The target is a dinitrogenase iron-molybdenum cofactor biosynthesis domain-containing protein from Bacillales.

Target sequence: MRSMIIALVLDHDENIVPIIDGTIVRIYDTESGKYQDYPNPALHLKEGRRGAVLRFAQEKGAAVFASPPKTFCELSYAKAQENHIQFCQLDGPITFDAFQELFNNGKILIKDHLPAQEIVPS

Starting antibody Fv, numbered sequentially along its heavy (H:) and light (L:) chains: VH: EVKLEESGGGLVQPGGSMKLSCVASGFTSSYNYMNWVRQSPEKGLEWVAEIRTKPRGYGTHYAESVKGRFTISRDDSKSSVYLQMNNLRPEDTGIYYCTRGKGNPLKYWGQGTLVTVSA VL: DIVLTQSPASLAVSLGQRATISCRASESVISNDNNQLNWFQQKPGQPPKLLIYSAALLASGVPARFSGSGSGTDFSLNIHPMEEDDIAMYFCQQSKSDPPTFGGGTKLEIK

Co-folded model of the target and the binder:
Amino acid sequence: MRSMIIALVLDHDENIVPIIDGTIVRIYDTESGKYQDYPNPALHLKEGRRGAVLRFAQEKGAAVFASPPKTFCELSYAKAQENHIQFCQLDGPITFDAFQELFNNGKILIKDHLPAQEIVPS
Amino acid sequence: EVKLEESGGGLVQPGGSMKLSCVASGFTSSYNYMNWVRQSPEKGLEWVAEIRTKPRGYGTHYAESVKGRFTISRDDSKSSVYLQMNNLRPEDTGIYYCTRGKGNPLKYWGQGTLVTVSA
Amino acid sequence: DIVLTQSPASLAVSLGQRATISCRASESVISNDNNQLNWFQQKPGQPPKLLIYSAALLASGVPARFSGSGSGTDFSLNIHPMEEDDIAMYFCQQSKSDPPTFGGGTKLEIK
């Protein structure tokens, strides 16, 4: 299994959701299986919420972001690409446990780009 | 539903041996590090052993108090984890729990199996 | 090994009042700005149940009357309002350094 540090956002039921829809940022190390959770900094901001979470995740060592549709807007997506962030492209919200199962089975696509229809207009 | 079910505990004399089993269901246990944690009135909760996954070479780690006497192993085809305990001492007495994960946080616990080491 | 010291060892609290349990670590449990300190509840005949992780994050399905605070070496678990269902043992646990270690526990009762 390839070692990666993946950032993802969870709601209170541990579903992986778009950045602005969750309360927890999880920094997940696929090699060890350990994770560290943080309060989602976007919940205290009126503007720049997606960008703030992206910066926060990168400061914690994440190089990959798990991304159901509508996780990034045009501005935050451009910044993610500028910073060489890769994406675990998800078809929709799933639980973290389901994500781990799929990832360990090689069923999670890791991409340099997301489909344009998954990006929210800024 | 995640379930962990321990078995194999009982009464044993000092110097004896015992093997504990843990059967996992409700998740793919082969993708997860597995642990044993024990609890006694004298020492409270004490982590005992960890076994890693096949991609990590089934690497094992032990508490210093049990190194050389205990062996953790797994059989992924049976979704099972084992703890072979040799040269048992009275201070090994306690309830032994099987847990899932890296130890942070220990979210999933079995019901435990009692081990009593007494002359 | 990181030693966790809980206080008090036993605590009796009237229904509806606040219970506060302390945990002190022998060294900082911070890693990557995350306080790796967790709280467990254990009722008689049951395994420990995770209540709080990362010092202050509420585990899924745990009532909001449980809360955690603290940083570095000093941490608290608060229960407010106290209910009969909260009669249990409470343990802190650190996961910053191997081996993971636990506090000695605090018995919580109704006054």
């Amino acid at each position: 299994m390839r070692s990666m540090i993946i950032a993802l956002v969870l709601d209170h039921d541990e579903n992986i959701v778009p950045i602005i829809d969750g309360t927890i940022v999880r920094i997940y190390d696929t090699e060890s299986g350990k994770y560290q959770d943080y309060p989602n900094p976007a919940l205290h901001l009126k503007e720049g919420r997606r960008g703030a979470v992206l910066r926060f995740a990168q400061e914690k060592g994440a190089a990959v972001f798990a991304s159901p549709p509508k996780t990034f807007c045009e501005l935050s997506y451009a910044k993610a690409q500028e910073n060489h962030i890769q994406f675990c492209q998800l078809d929709g919200p799933i639980t973290f446990d389901a994500f781990q199962e799929l990832f360990n089975n090689g069923k999670i696509l890791i991409k340099d780009h997301l489909p344009a229809q998954e990006i929210v207009p800024s | 539903e995640v379930k962990l079910e321990e078995s194999g505990g009982g009464l044993v004399q000092p110097g004896g041996s015992m093997k504990l089993s843990c059967v996992a269901s409700g998740f793919t246990s082969s993708y997860n590090y597995m642990n044993w944690v024990r609890q006694s009135p004298e020492k409270g909760l004490e982590w005992v052993a960890e076994i890693r996954t096949k991609p990590r070479g089934y690497g094992t780690h032990y508490a210093e108090s049990v190194k050389g006497r205990f062996t953790i192993s797994r059989d992924d085809s049976k979704s099972s984890v084992y703890l072979q305990m040799n040269n048992l001492r009275p201070e090994d007495t306690g309830i032994y729990y099987c847990t899932r994960g890296k130890g942070n946080p220990l979210k999933y616990w079995g019901q435990g199996t009692l081990v009593t080491v007494s002359a | 090994d990181i030693v966790l010291t809980q206080s008090p060892a036993s605590l009796a609290v009237s229904l509806g009042q606040r219970a506060t349990i302390s945990c002190r670590a022998s060294e900082s449990v911070i890693s990557n700005d995350n306080n790796q300190l967790n709280w467990f509840q254990q009722k008689p005949g049951q395994p420990p149940k995770l209540l709080i992780y990362s010092a202050a994050l509420l585990a899924s399905g745990v009532p909001a009357r449980f809360s955690g605070s603290g940083s570095g070496t000093d941490f608290s678990l608060n229960i407010h309002p106290m209910e009969e269902d909260d009669i249990a043992m409470y343990f802190c646990q650190q996961s910053k350094s191997d081996p993971p270690t636990f506090g000695g526990g605090t018995k919580l009762e109704i006054k």

Every structure here is predicted, and every binding outcome is computed from those structures rather than measured.

Problem 1. H:R56 in CDR-H2 rests against target E31 (target residues carry no prefix). L:N34 in CDR-L1 lies against Q36 and Y38 and hydrogen-bonds to the D37 backbone. What do the substitutions H:R56N and L:N34Y do together?

Solution. The variant is expected to be a much weaker binder, so the starting design remains the running best. No reliable complex is predicted. Tyrosine may be too bulky for the site of L:N34, but the two effects cannot be separated.

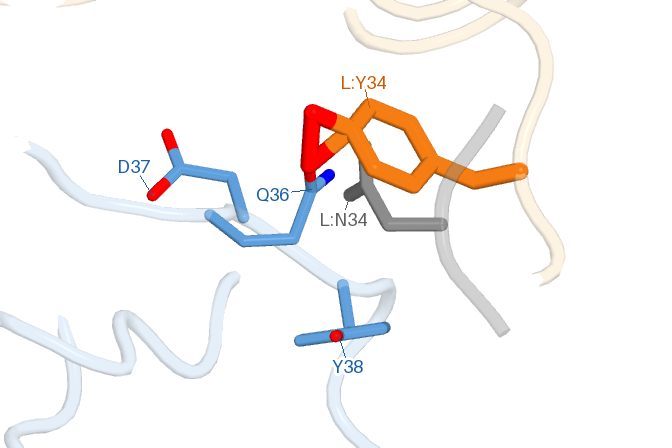
L:N34Y beside target Q36, D37 and Y38, with the old side chain gray, the new one orange and target residues blue. Dashes in these pictures mark polar contacts in a single prediction; the text follows the consensus of the predictions, so the two can differ.

Problem 2. H:N32 in CDR-H1 has no consistent target contact, while H:K102 in CDR-H3 lies against S32, G33 and K34. How does H:N32F with H:K102N fare?

Solution. This pair is expected to give a stronger binder and becomes the running best. H:F32 packs against Q100 and E101, H:N102 only grazes the lysine's former partners, and H:N104 gains contact with K34. Covering the target helix with a ring may help, as may removing a positive charge near K34, but neither substitution is tested alone.

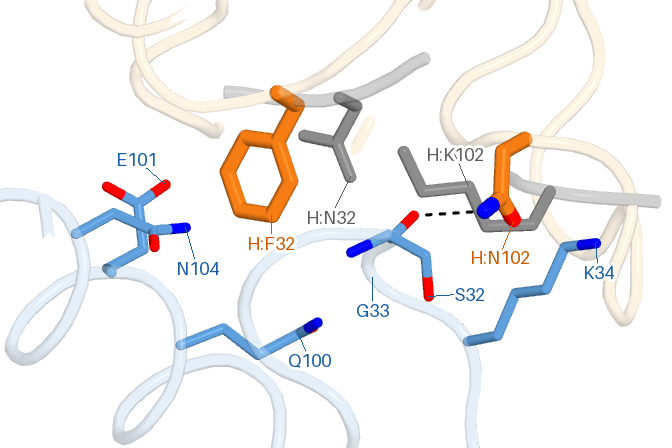
H:K102N and H:N32F with target S32, G33, K34, Q100, E101 and N104.

Problem 3. H:R56 still rests against E31. What follows from H:R56M?

Solution. A stronger binder is expected, and the substitution is carried forward. Methionine makes no lasting target contact, but H:N104 gains a hydrogen bond to the G33 backbone and packing on Y35, while CDR-H1 loses some contacts. The arginine formed no salt bridge with E31, so removing it may cost little and let the loops settle differently.

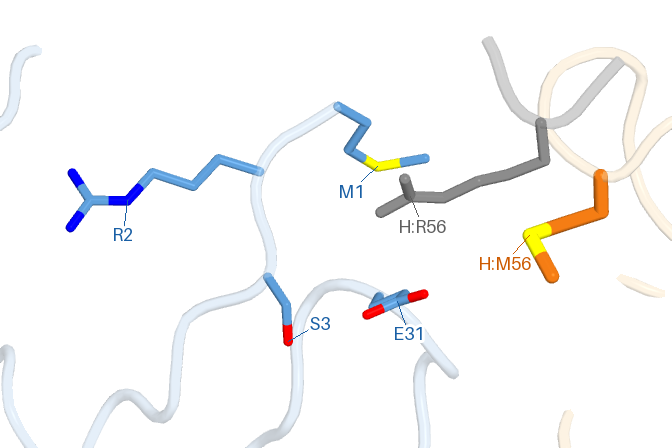
H:R56M near target M1, R2, S3 and E31.

Problem 4. L:D33 in CDR-L1 forms a salt bridge with K60. What is the effect of L:D33G?

Solution. The design is expected to be a weaker binder than the running best, which stands. Glycine only brushes Y38 and K60, and L:N32 loses a hydrogen bond to Q36. The missing charge pair is the likely cost.

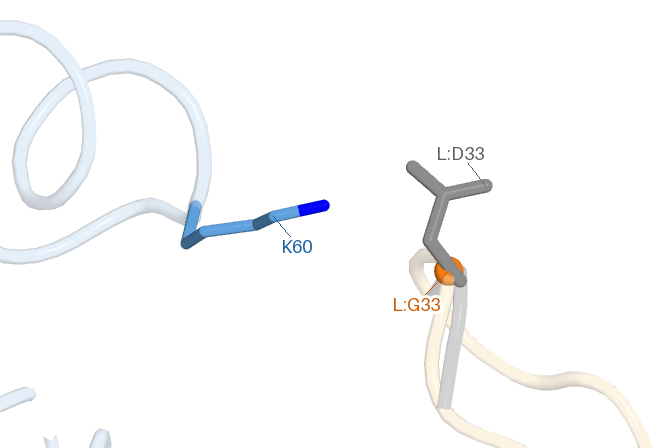
L:D33G opposite target K60.

Problem 5. H:Y31 in CDR-H1 lies against target N104 and N105. Framework residue L:Y53 packs against D37 and hydrogen-bonds to it. What happens with H:Y31R and L:Y53H?

Solution. Together they are expected to make a weaker binder and are dropped. Histidine keeps both interactions with D37. Arginine contacts N104 and bonds to its backbone but leaves N105. Smaller or less rigid side chains may cover the surface less well, though either substitution could be responsible.

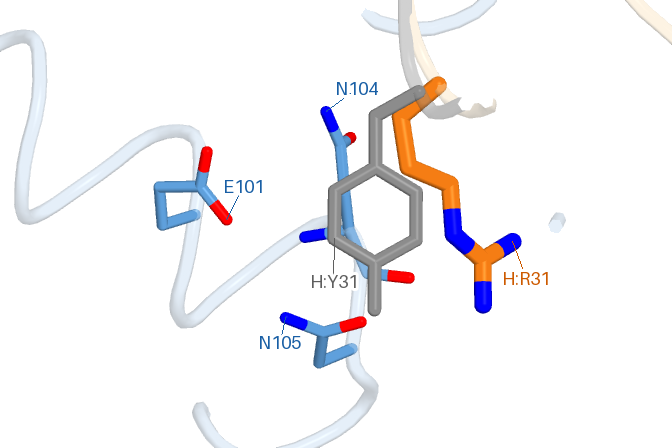
H:Y31R beside target E101, N104 and N105.

Problem 6. H:P55 in CDR-H2 sits against M1. How does H:P55K compare?

Solution. The lysine variant is expected to be a stronger binder and takes over as the running best. It keeps the M1 contact and adds a hydrogen bond to the T30 backbone. Lysine probably suits this site because it offers both a hydrocarbon stem for packing and a hydrogen-bond donor, which proline lacks.

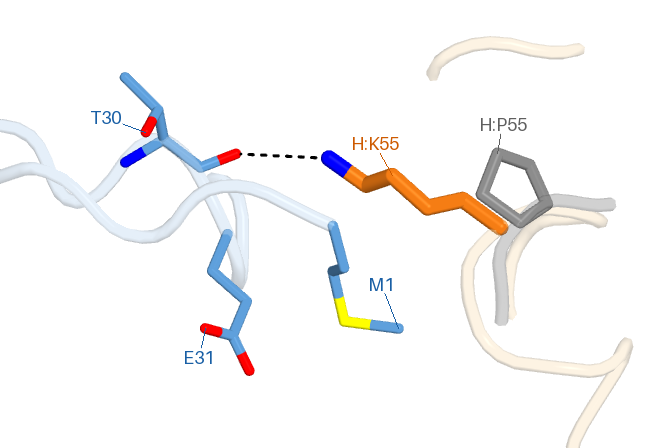
H:P55K with target M1, T30 and E31.

Problem 7. H:T28 in CDR-H1 hydrogen-bonds to E101 through both backbone and side chain, and L:D33 pairs with K60. What comes of H:T28W plus L:D33K?

Solution. The expected result is a much weaker binder, and neither substitution is kept. Tryptophan retains the backbone bond but trades the hydroxyl's bond for packing. L:K33 hardly reaches Y38 or K60, and an attractive charge pair gives way to like charges. Both changes plausibly contribute.

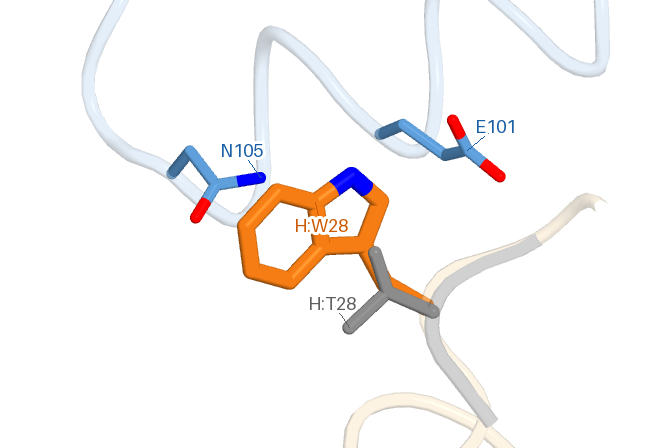
H:T28W near target E101 and N105.

Problem 8. In the running best, H:M56 just brushes E31. What does H:M56V do?

Solution. It is expected to be about as strong a binder, and methionine stays. Valine has no consistent target contact, and L:N32 loses a backbone bond to K60. The tie suggests that trial 3 gained more from removing arginine than from adding methionine.

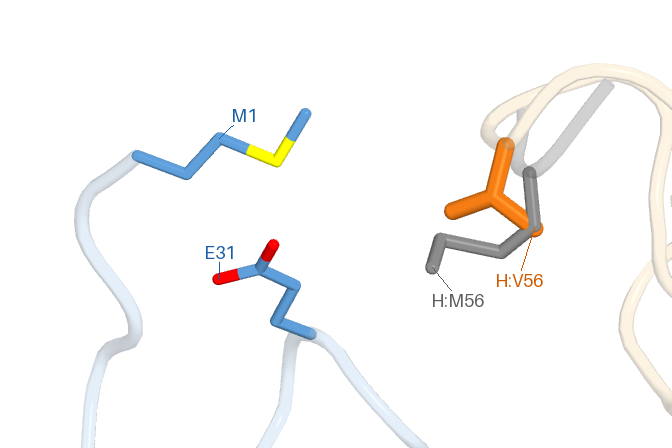
H:M56V near target M1 and E31.

Problem 9. H:Y108 in CDR-H3 hydrogen-bonds to D97. What is the outcome of H:Y108W?

Solution. Tryptophan is expected to give a weaker binder, leaving the running best unchanged. It scarcely meets D97, and H:P105 loses its packing on Y35. The larger ring apparently cannot place a donor where tyrosine holds its hydroxyl.

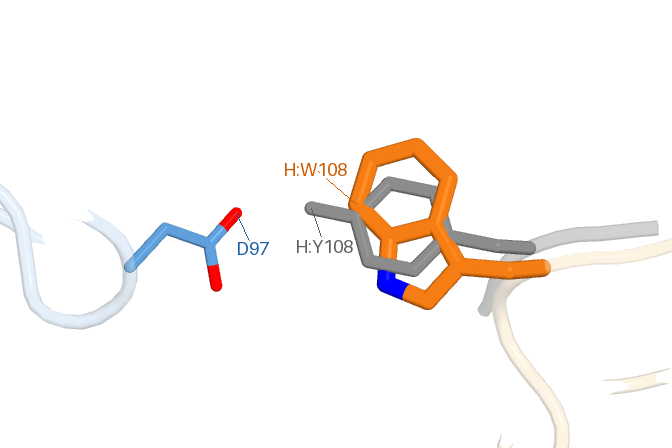
H:Y108W beside target D97.

Problem 10. H:P105 in CDR-H3 lies against Y35. How does H:P105E fare?

Solution. A much weaker binder is expected, so proline stays. Glutamate packs on Y35 and even hydrogen-bonds to it. However, H:N102 and H:N104 lose their bonds to the S32 and G33 backbones, and H:N104 loses packing on Y35. Proline's rigidity probably shapes the loop for those contacts.

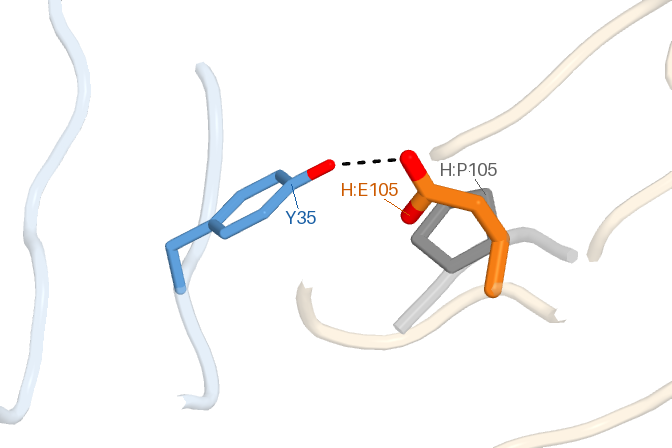
H:P105E against target Y35.

Problem 11. L:S54 in CDR-L2 makes only glancing contact with D37. What happens with L:S54R?

Solution. This design is expected to be a much weaker binder and is set aside. The prediction yields no dependable complex, so there are no contacts to explain the result. Although arginine complements aspartate in charge, it may not fit where L:N34, L:Y53 and L:L57 already surround D37.

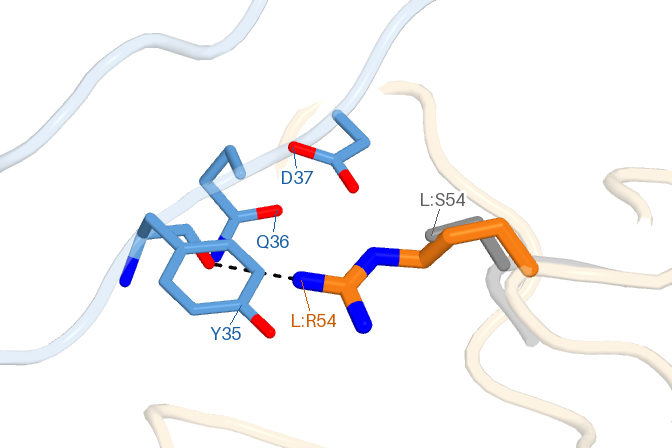
L:S54R near target Y35, Q36 and D37.

Problem 12. H:Y33 in CDR-H1 lightly touches E31 and S32. What follows from H:Y33L?

Solution. Leucine is expected to make a much weaker binder and is not kept. It grazes only S32, while H:K55 loses its packing on M1 and H:N102 its bond to the S32 backbone. The tyrosine may support neighbouring loops, giving it more importance than its own contacts suggest.

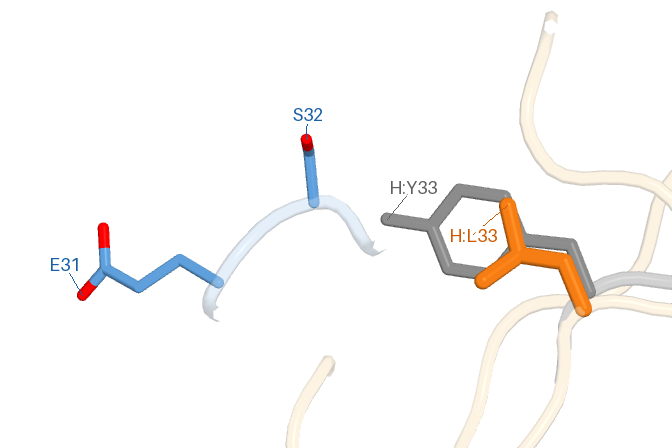
H:Y33L near target E31 and S32.

Problem 13. H:Y31 now rests on target N104. What is the effect of H:Y31V?

Solution. The running best holds, as valine is expected to give a weaker binder. It still packs on target N104 and adds a backbone hydrogen bond to it. CDR-H1 gains other contacts too, but H:K55 loses packing on M1, and H:N104 and L:N32 lose bonds to G33 and Y38. Tyrosine's broad ring may seat the whole antibody better, which would also fit trial 5.

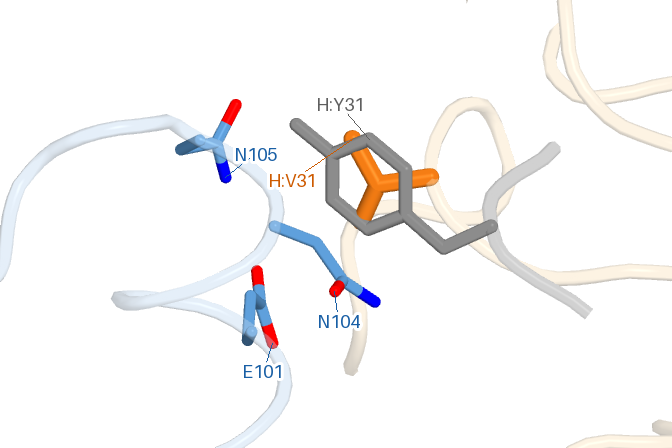
H:Y31V beside target E101, N104 and N105.

Problem 14. H:P105 packs against Y35. How does H:P105Q compare?

Solution. Glutamine is expected to yield a much weaker binder and is dropped. It keeps the Y35 contact, but H:N102 loses its hold on S32 and G33, and H:K55 slips off M1. Since neutral glutamine fares as poorly as glutamate, losing proline's backbone constraint is a likelier cause than charge.

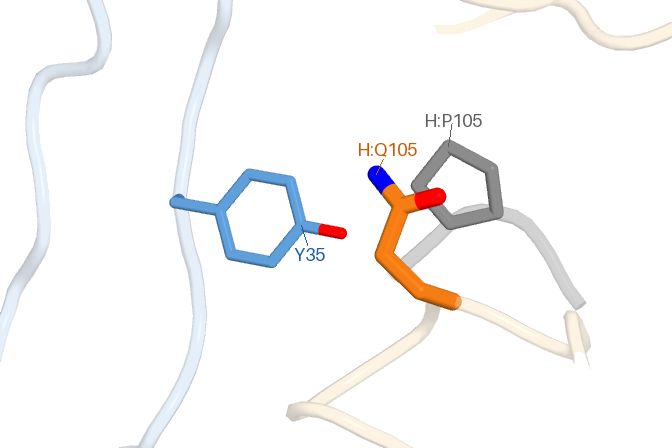
H:P105Q against target Y35.

Problem 15. H:Y33 grazes E31 and S32, and H:Y108 hydrogen-bonds to D97. What do H:Y33I and H:Y108F do together?

Solution. The pair is expected to be a much weaker binder and is not carried forward. Isoleucine only skims S32, and phenylalanine, lacking the hydroxyl, loses steady contact with the target. The H:N102 bond to S32 and the H:P105 packing on Y35 also disappear. These losses echo trials 12 and 9, so both substitutions may contribute.

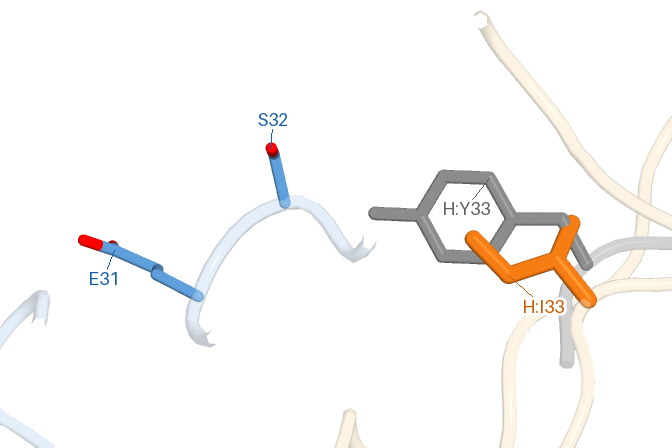
H:Y33I near target E31 and S32.

The best design overall comes from trial 6 and carries H:N32F, H:P55K, H:R56M and H:K102N. It is expected to be a much stronger binder than the starting design, and its interface is predicted with confidence.

Final sequence: VH: EVKLEESGGGLVQPGGSMKLSCVASGFTSSYFYMNWVRQSPEKGLEWVAEIRTKKMGYGTHYAESVKGRFTISRDDSKSSVYLQMNNLRPEDTGIYYCTRGNGNPLKYWGQGTLVTVSA VL: DIVLTQSPASLAVSLGQRATISCRASESVISNDNNQLNWFQQKPGQPPKLLIYSAALLASGVPARFSGSGSGTDFSLNIHPMEEDDIAMYFCQQSKSDPPTFGGGTKLEIK

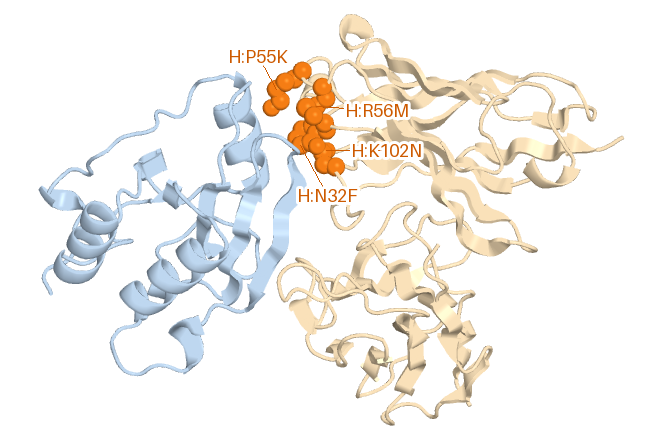
The final complex, with the target pale blue, the binder pale orange and side chains that differ from the start as orange spheres.

The predictions favor a binder that follows the target's S32 to Y38 stretch with compact polar groups, many bonding to its backbone. H:N102 and H:N104 do this on one side and L:S31, L:N32 and L:N34 on the other, while L:Y53 and L:L57 cover D37. Proline at H:105 and tyrosine at H:33 appear to keep the heavy-chain loops in position.

Around that stretch, the favored design pairs L:D33 with K60, H:R100 with D97 and H:K107 with E14, although the last two pairs are untested. It offers hydroxyls from H:Y108 to D97 and from H:T28 to E101, and lays aromatic rings from H:Y31 and H:F32 on target N104 and Q100. Lysine at H:55 spans M1 and T30, and methionine or valine serves at H:56.

The predictions disfavor arginine at H:56 or L:54, loss of the acid at L:33, and the tested replacements for H:P105 and the tyrosines at H:31, H:33 and H:108. Bulk at L:34 is also suspect. A new local contact deserves caution when it costs hydrogen bonds along the central stretch.